Designing a minibinder against HypA

The target is HypA from Bacteroidota, a maturation factor that helps deliver nickel to hydrogenases. The site is built mostly from loops beside a short helical segment, with hydrophobic side chains bordered by polar and charged ones.

Target sequence: MHEVSIVRDIIQNLEEHYKDRFSEISTVKIEAGLLCNVQPILIQNAFEALRMEDPKLDNIDLQVVLLPIIAHCKNCDEDFEVKLHKFVCPKCDTPSRDIVQGEELRISSVAFF

Starting binder sequence: MEVEIRLTPNDDGGHTLTVDMYPDPSSEEDVRIARILAWQVMEGLETASAEEVARQIRAFLAA

Modelled complex:
Amino acid sequence: MHEVSIVRDIIQNLEEHYKDRFSEISTVKIEAGLLCNVQPILIQNAFEALRMEDPKLDNIDLQVVLLPIIAHCKNCDEDFEVKLHKFVCPKCDTPSRDIVQGEELRISSVAFF
Amino acid sequence: MEVEIRLTPNDDGGHTLTVDMYPDPSSEEDVRIARILAWQVMEGLETASAEEVARQIRAFLAA
């Protein structure tokens, strides 16, 4: 249900943006940050369900890539990857709420035949 | 928005972690914080104790 809405919105955006060229799309990559709580397998299942209802989707390969969470440490003036549940700079142990990656949900590339 | 973190002893010697947000988040920033906390709970409880997850949530909120 959540994943179906995500995929439906993506397809609608592609149709609106590409119009006549939508039929020429071969590959769509989406990037989902870990903080979006999106599971690639559920996205693929949602896309298959929509494909059964819309033959325009038959030729599209949908690819989903998860993005790690990156935070910025103001004390070290460096970015660090958030691992597990810890938003703490590994160099200085200072907690950070300055999230620079991991909240995105976007189309990162579109390829054509 | 206020965040309430509770550790309740359970029957097997561990703790149950409860994270409550009051009032329900309505601003974009409050919704963002709520999403991050939900992720910390889900990810944290797979590999760490409820006590450790609570500690990390408090550290994040204080940052």
């Amino acid at each position: 249900m959540h994943e179906v809405s995500i995929v439906r919105d993506i397809i609608q955006n592609l149709e609106e943006h590409y119009k006549d060229r939508f039929s020429e799309i071969s590959t769509v990559k989406i990037e989902a940050g870990l903080l979006c709580n999106v599971q690639p397998i559920l996205i693929q299942n949602a896309f298959e369900a929509l494909r059964m209802e819309d033959p325009k989707l038959d030729n599209i390969d949908l690819q989903v890539v998860l993005l790690p969470i990156i935070a910025h440490c103001k004390n070290c003036d460096e970015d660090f990857e958030v691992k597990l549940h810890k938003f703490v700079c590994p160099k200085c142990d200072t907690p950070s709420r300055d999230i620079v990656q991991g909240e995105e949900l976007r189309i990162s590339s579109v390829a054509f035949f | 928005m206020e965040v309430e973190i509770r550790l309740t002893p359970n029957d097997d010697g561990g703790h149950t972690l409860t994270v409550d947000m009051y009032p329900d988040p309505s601003s974009e920033e409050d919704v963002r914080i709520a999403r991050i906390l939900a992720w910390q709970v889900m990810e944290g409880l797979e590999t760490a104790s409820a006590e450790e997850v609570a500690r990390q949530i408090r550290a994040f909120l204080a940052a």

All structures and outcomes described here are computed predictions, not experimental measurements.

The binder has 63 residues and meets the site with two helices. The first lies against target Leu35, Leu84, His85 and Phe87, while the second and the tail after it extend toward target Pro95, Ser96 and Arg97.

The first variant pairs W39Y with Q40I and is predicted to improve binding over the start. In the first helix, binder Trp39 rests against target Leu35, Ile69, Val82, Leu84, His85 and Phe87. Tyrosine keeps target Leu35, Ile69 and Phe87, adds Leu34, and hydrogen-bonds to the Leu84 backbone. Next door, binder Ile40 gives up glutamine's hydrogen bond to the target His85 backbone but stays on Phe87. A ring that both packs and hydrogen-bonds may suit this patch, although the two effects cannot be separated. Both substitutions are carried forward.

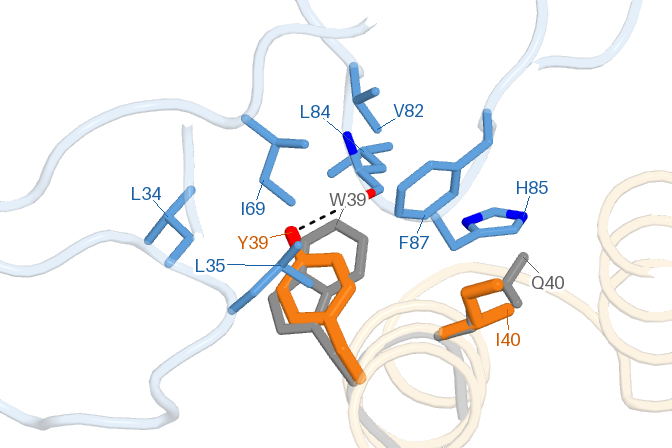
W39Y and Q40I near target Leu35, Ile69, Leu84, His85 and Phe87, with old side chains gray, new ones orange and target residues blue. Here and below, any dashes link polar atoms that lie close in one sampled model; the text follows the consensus of the predictions, so the two can differ.

E29A is predicted to be neutral. Binder Glu29, in the first helix, only grazes target Arg97, and alanine makes no lasting contact, so the opposite charges seem to contribute little. The best design so far is unchanged.

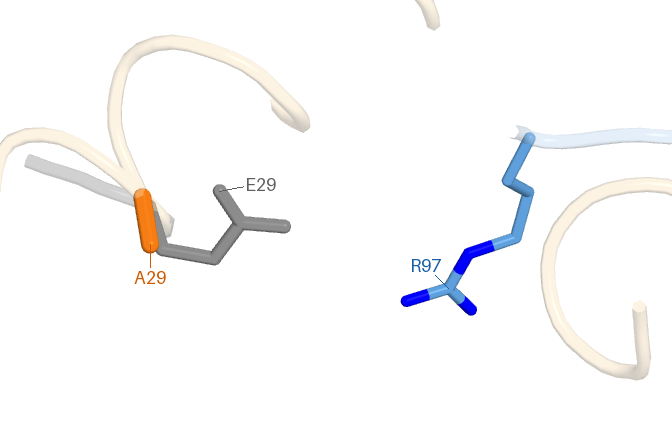
E29A beside target Arg97.

Y39E is computed to be strongly unfavorable and is dropped. The binder can no longer be placed reliably on the target, leaving no new contacts to inspect. Presumably it is costly to remove the ring and offer a charge to the nonpolar side chains of target Leu34, Leu35, Ile69 and Phe87.

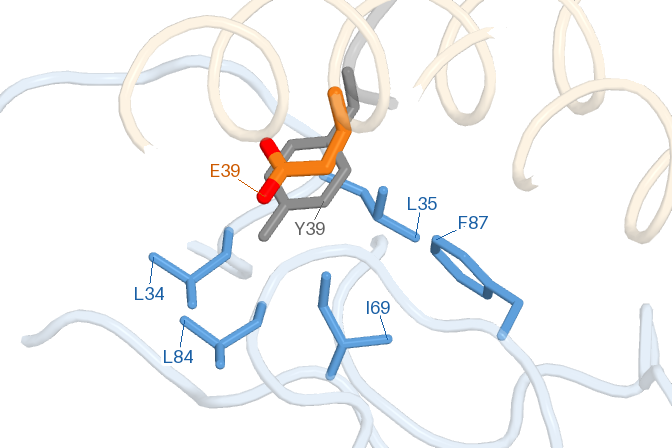
Y39E with target Leu34, Leu35, Ile69, Leu84 and Phe87.

Together, T8E and Y22R leave predicted binding about the same. These positions lie on the binder's first and second strands and have no persistent contact with the target before or after. Neither substitution is kept.

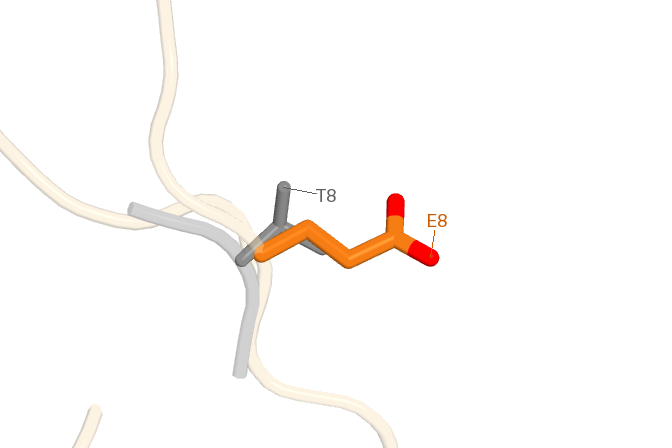
T8E, with no target residue near enough to draw.

I40M is computed to be neutral. Methionine preserves the contact of binder Ile40 with target Phe87 and also reaches His85, while binder Phe60 picks up target Ser96. The longer hydrophobic side chain evidently fits, but its added reach brings no clear advantage, and isoleucine stays.

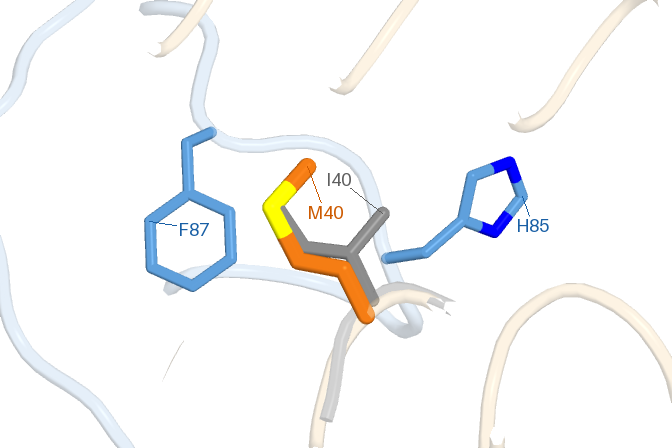
I40M against target His85 and Phe87.

A59L, in the second helix, is predicted to boost binding. Alanine and leucine both sit against target Pro95, so no new partner explains the gain. Leucine may simply cover more of the nonpolar proline ring. It joins the best design so far.

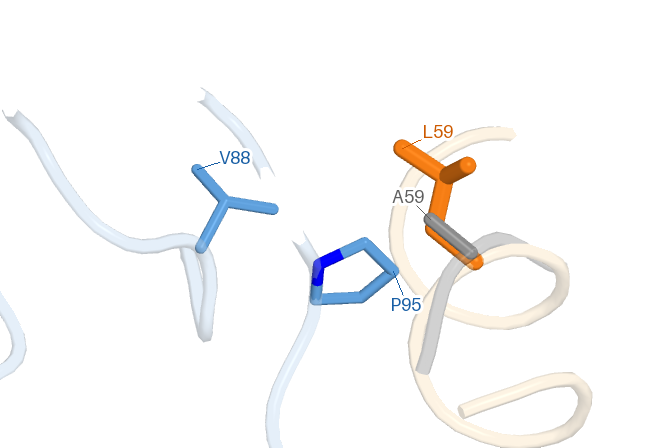
A59L near target Val88 and Pro95.

With I36N, predicted binding hardly changes. Binder Ile36 lies on target Leu35 and Phe87, whereas asparagine retains only Leu35. Elsewhere, the backbone of binder Phe60 gains a hydrogen bond to target Arg97, and binder Arg32 stops packing against target Glu103. The gains and losses may cancel, and isoleucine is retained.

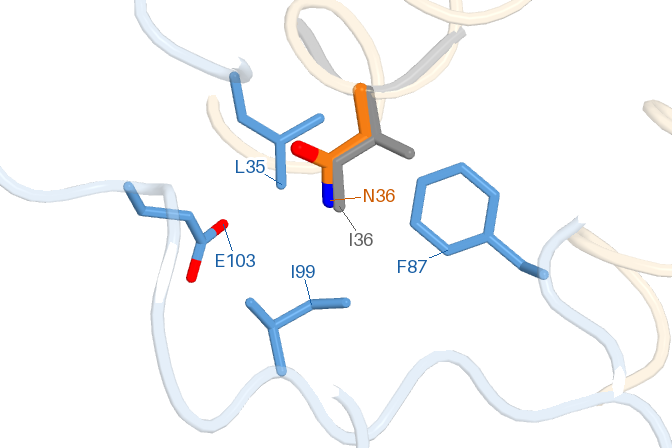
I36N among target Leu35, Phe87, Ile99 and Glu103.

E43V is predicted to be beneficial. This first-helix position leans on target Leu84 in both designs, so the likely difference is chemical: valine offers the leucine a compact hydrophobic surface, where glutamate brings a charge that prefers water. Valine is carried forward.

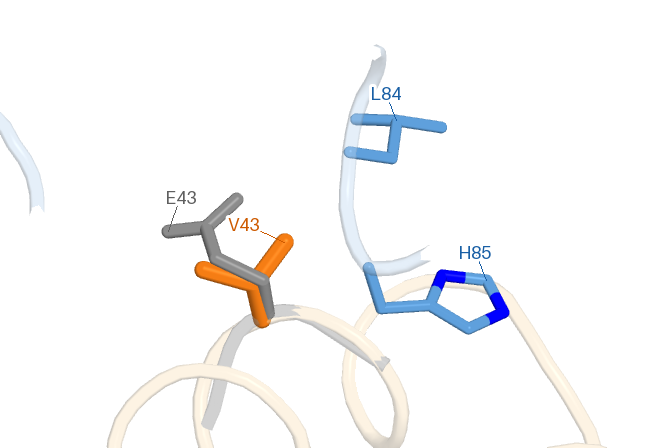
E43V beside target Leu84 and His85.

Combining I33D and G44K is predicted to impair binding severely. Beforehand, binder Ile33 just brushes target Arg97, as binder Gly44 does target His85. Afterward, no dependable arrangement of the complex emerges. Such light contacts do not explain the loss, though either new charge might disturb how the first helix sits in the binder's own fold. The pair is discarded.

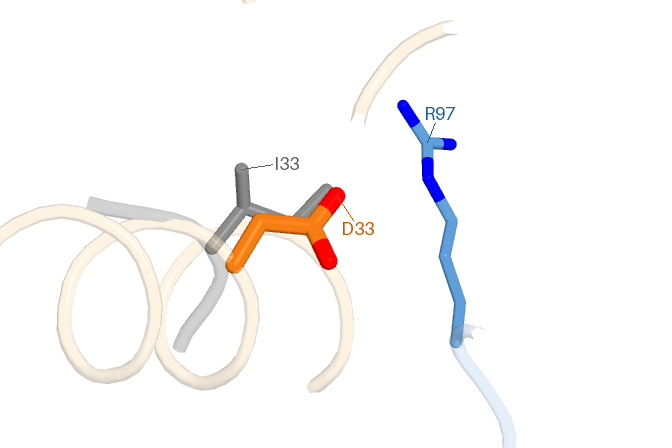
I33D near target Arg97.

The variant carrying Q56N and L61D is predicted to be highly deleterious. Shortening binder Gln56 keeps its contact with target His85 but loses Lys86, and binder Arg35 comes off target Leu35. Binder Asp61 preserves the backbone hydrogen bond to target Arg97 and adds a salt bridge to it, while binder Glu52 pairs with target Lys86. These ion pairs apparently cannot repay the lost packing, or possibly a destabilized second helix. Neither substitution is adopted.

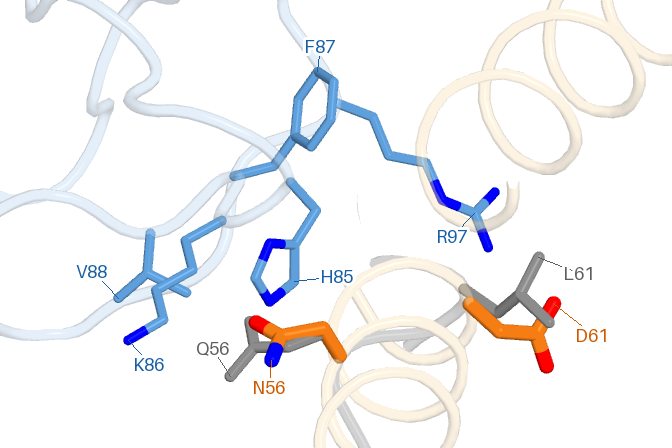
Q56N and L61D with target His85, Lys86 and Arg97.

I40V together with F60L is predicted to diminish binding. Both smaller residues still touch target Phe87, and binder Leu60 stays against target Arg97, adding a hydrogen bond through its backbone. Other contacts appear, including a salt bridge from binder Arg35 to target Glu103. However, binder Tyr39 loses its hydrogen bond to target Leu84, and binder Ala63 leaves target Ser96 and Arg97. Reduced bulk may let the interface settle differently, and the variant is set aside.

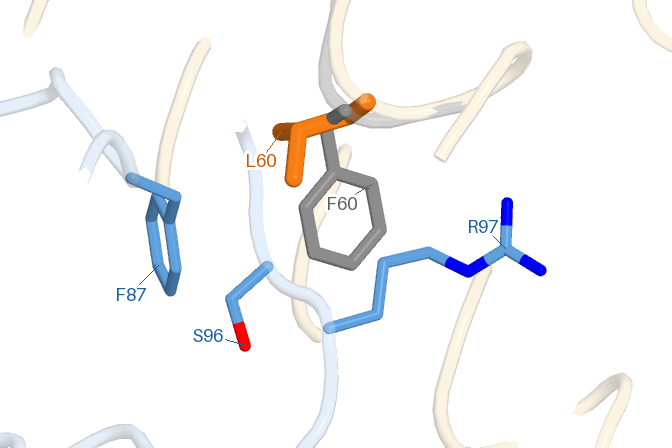
F60L beside target Phe87, Ser96 and Arg97.

For Y39T, the computed effect is very unfavorable. Threonine still touches target Leu35 and finds a hydrogen bond to Asn37, but loses Leu34, Ile69, Phe87 and the bond to the Leu84 backbone. It seems too short to span the patch, so tyrosine remains.

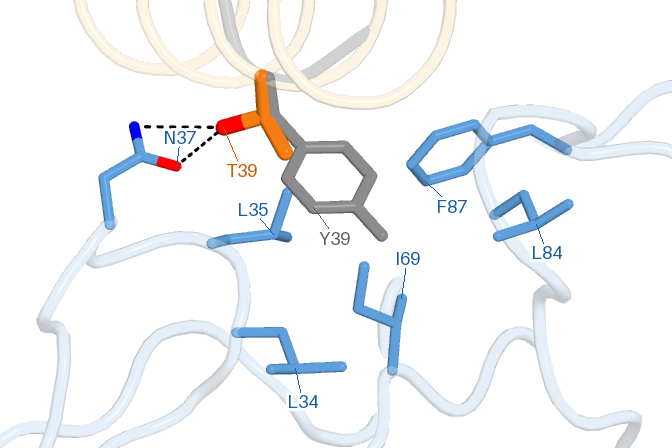
Y39T with target Leu34, Leu35, Asn37, Ile69, Leu84 and Phe87.

The triple substitution M42R, E52D and V53T is predicted to improve binding. Binder Arg42 hydrogen-bonds to target Asn37, against which methionine only rested. In the second helix, binder Asp52 hydrogen-bonds to target His85, where glutamate merely skimmed His85 and Lys86. Binder Thr53 lightly touches that histidine, whereas valine had no stable contact. Binder Tyr39 and Thr47 also gain packing against target Leu84, as does binder Val43 against target His85. Matching the polar rim may seat the hydrophobic center more snugly, but no single substitution can take the credit. All three enter the best design so far.

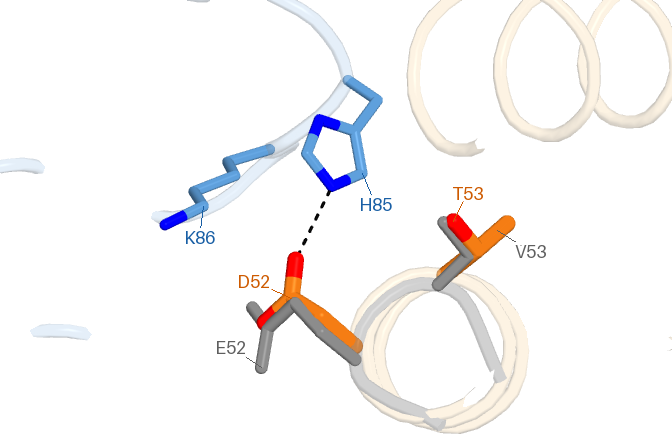
E52D and V53T near target His85 and Lys86.

F60Q is predicted to be deleterious. The ring of binder Phe60 lies against target Phe87 and Arg97, and glutamine trades this packing for hydrogen bonds to the target's Phe87 and Ser96 backbones, plus one from its own backbone to Arg97. Among other shifts, binder Ile36 leaves target Leu35, and binder Tyr39 again loses its hydrogen bond. As in the leucine variant, the ring's absence seems to be felt across the interface. Phenylalanine is kept.

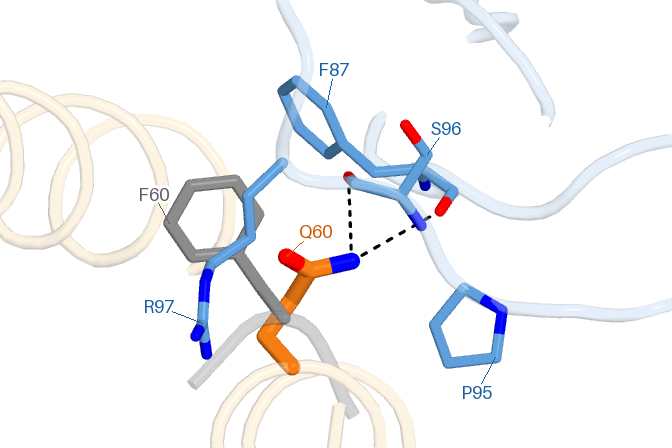
F60Q among target Phe87, Pro95, Ser96 and Arg97.

Introducing Y39L, L59P and A63S is predicted to diminish binding sharply, and the modelled placement becomes uncertain. In the best design so far, binder Tyr39 fills the hydrophobic patch, Leu59 now only brushes target Val88 and Pro95, and binder Ala63 lies along target Pro95, Ser96 and Arg97. Losing the tyrosine and putting proline into a helix are both plausible causes, but neither is isolated. The variant is rejected.

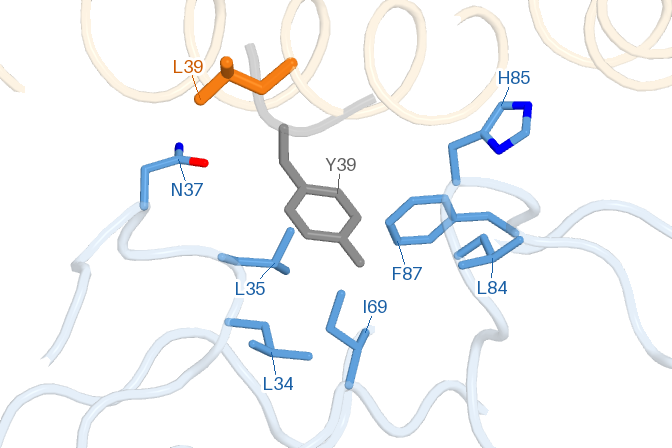
Y39L laid onto the earlier design's pose, with target Leu35, Ile69, Leu84 and Phe87.

T8E with A38R is computed to be neutral. Binder position 8 again stays clear of the target. Binder Ala38 has a glancing contact with target Asn37, and arginine, for all its length, finds no steady partner. Neither is carried forward.

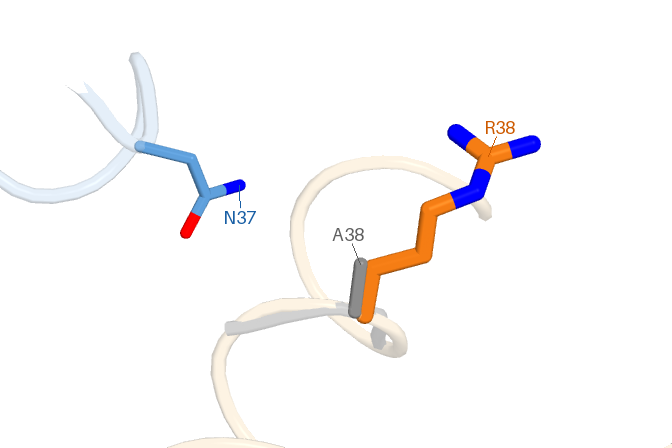
A38R near target Asn37.

Q56A is predicted to impair binding and is not kept. Binder Gln56 lies across target His85 and Lys86, while alanine scarcely reaches the histidine. A close approach between the positive charges of binder Arg55 and target Lys86 disappears, apparently without making up for that loss. Asparagine also failed to reach the lysine, suggesting that length matters here.

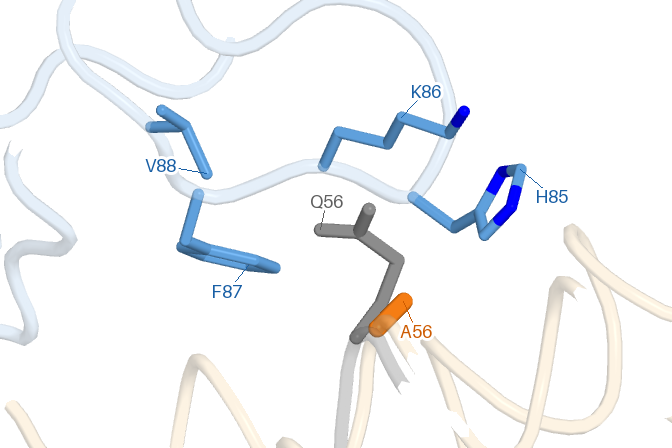
Q56A with target His85, Lys86, Phe87 and Val88.

The best design overall carries W39Y, Q40I, M42R, E43V, E52D, V53T and A59L. It is predicted to bind far better than the start, and its interface is modelled with confidence.

Final binder sequence: MEVEIRLTPNDDGGHTLTVDMYPDPSSEEDVRIARILAYIVRVGLETASAEDTARQIRLFLAA

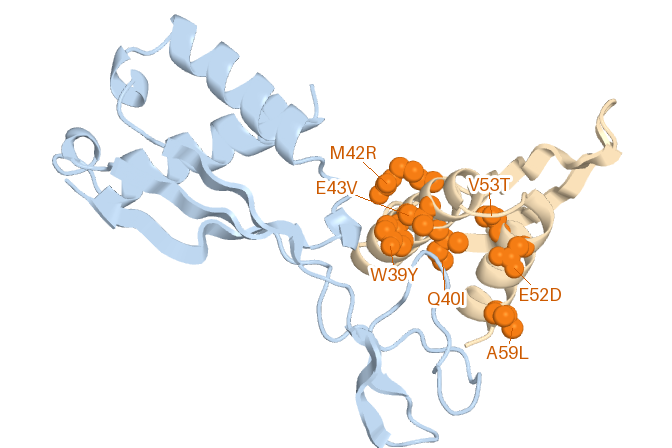
The final complex, with the target pale blue, the binder pale orange and side chains that differ from the start as orange spheres.

The predictions favor a binder anchored by two aromatic residues: Tyr39, which covers the patch around target Leu35, Ile69 and Phe87 and hydrogen-bonds to the Leu84 backbone, and binder Phe60, against target Phe87 and Arg97. Around these they favor hydrophobic side chains, with isoleucine or methionine at binder position 40, valine at 43 facing target Leu84, and leucine at 59 near target Pro95. At the polar rim, they favor the reach of binder Gln56 and, as a group, binder Arg42, Asp52 and Thr53 near target Asn37 and His85. Binder positions 8, 22, 29, 36 and 38 tolerate the substitutions tried.

The predictions argue against small or charged residues at binder position 39, removing the ring at 60 and shortening 56. With less certainty, since they were only tried in combination, they also disfavor charges at 33, 44 and 61 and proline at 59. Added hydrogen bonds and salt bridges appear to be a poor trade when they cost packing at the anchors or at position 56.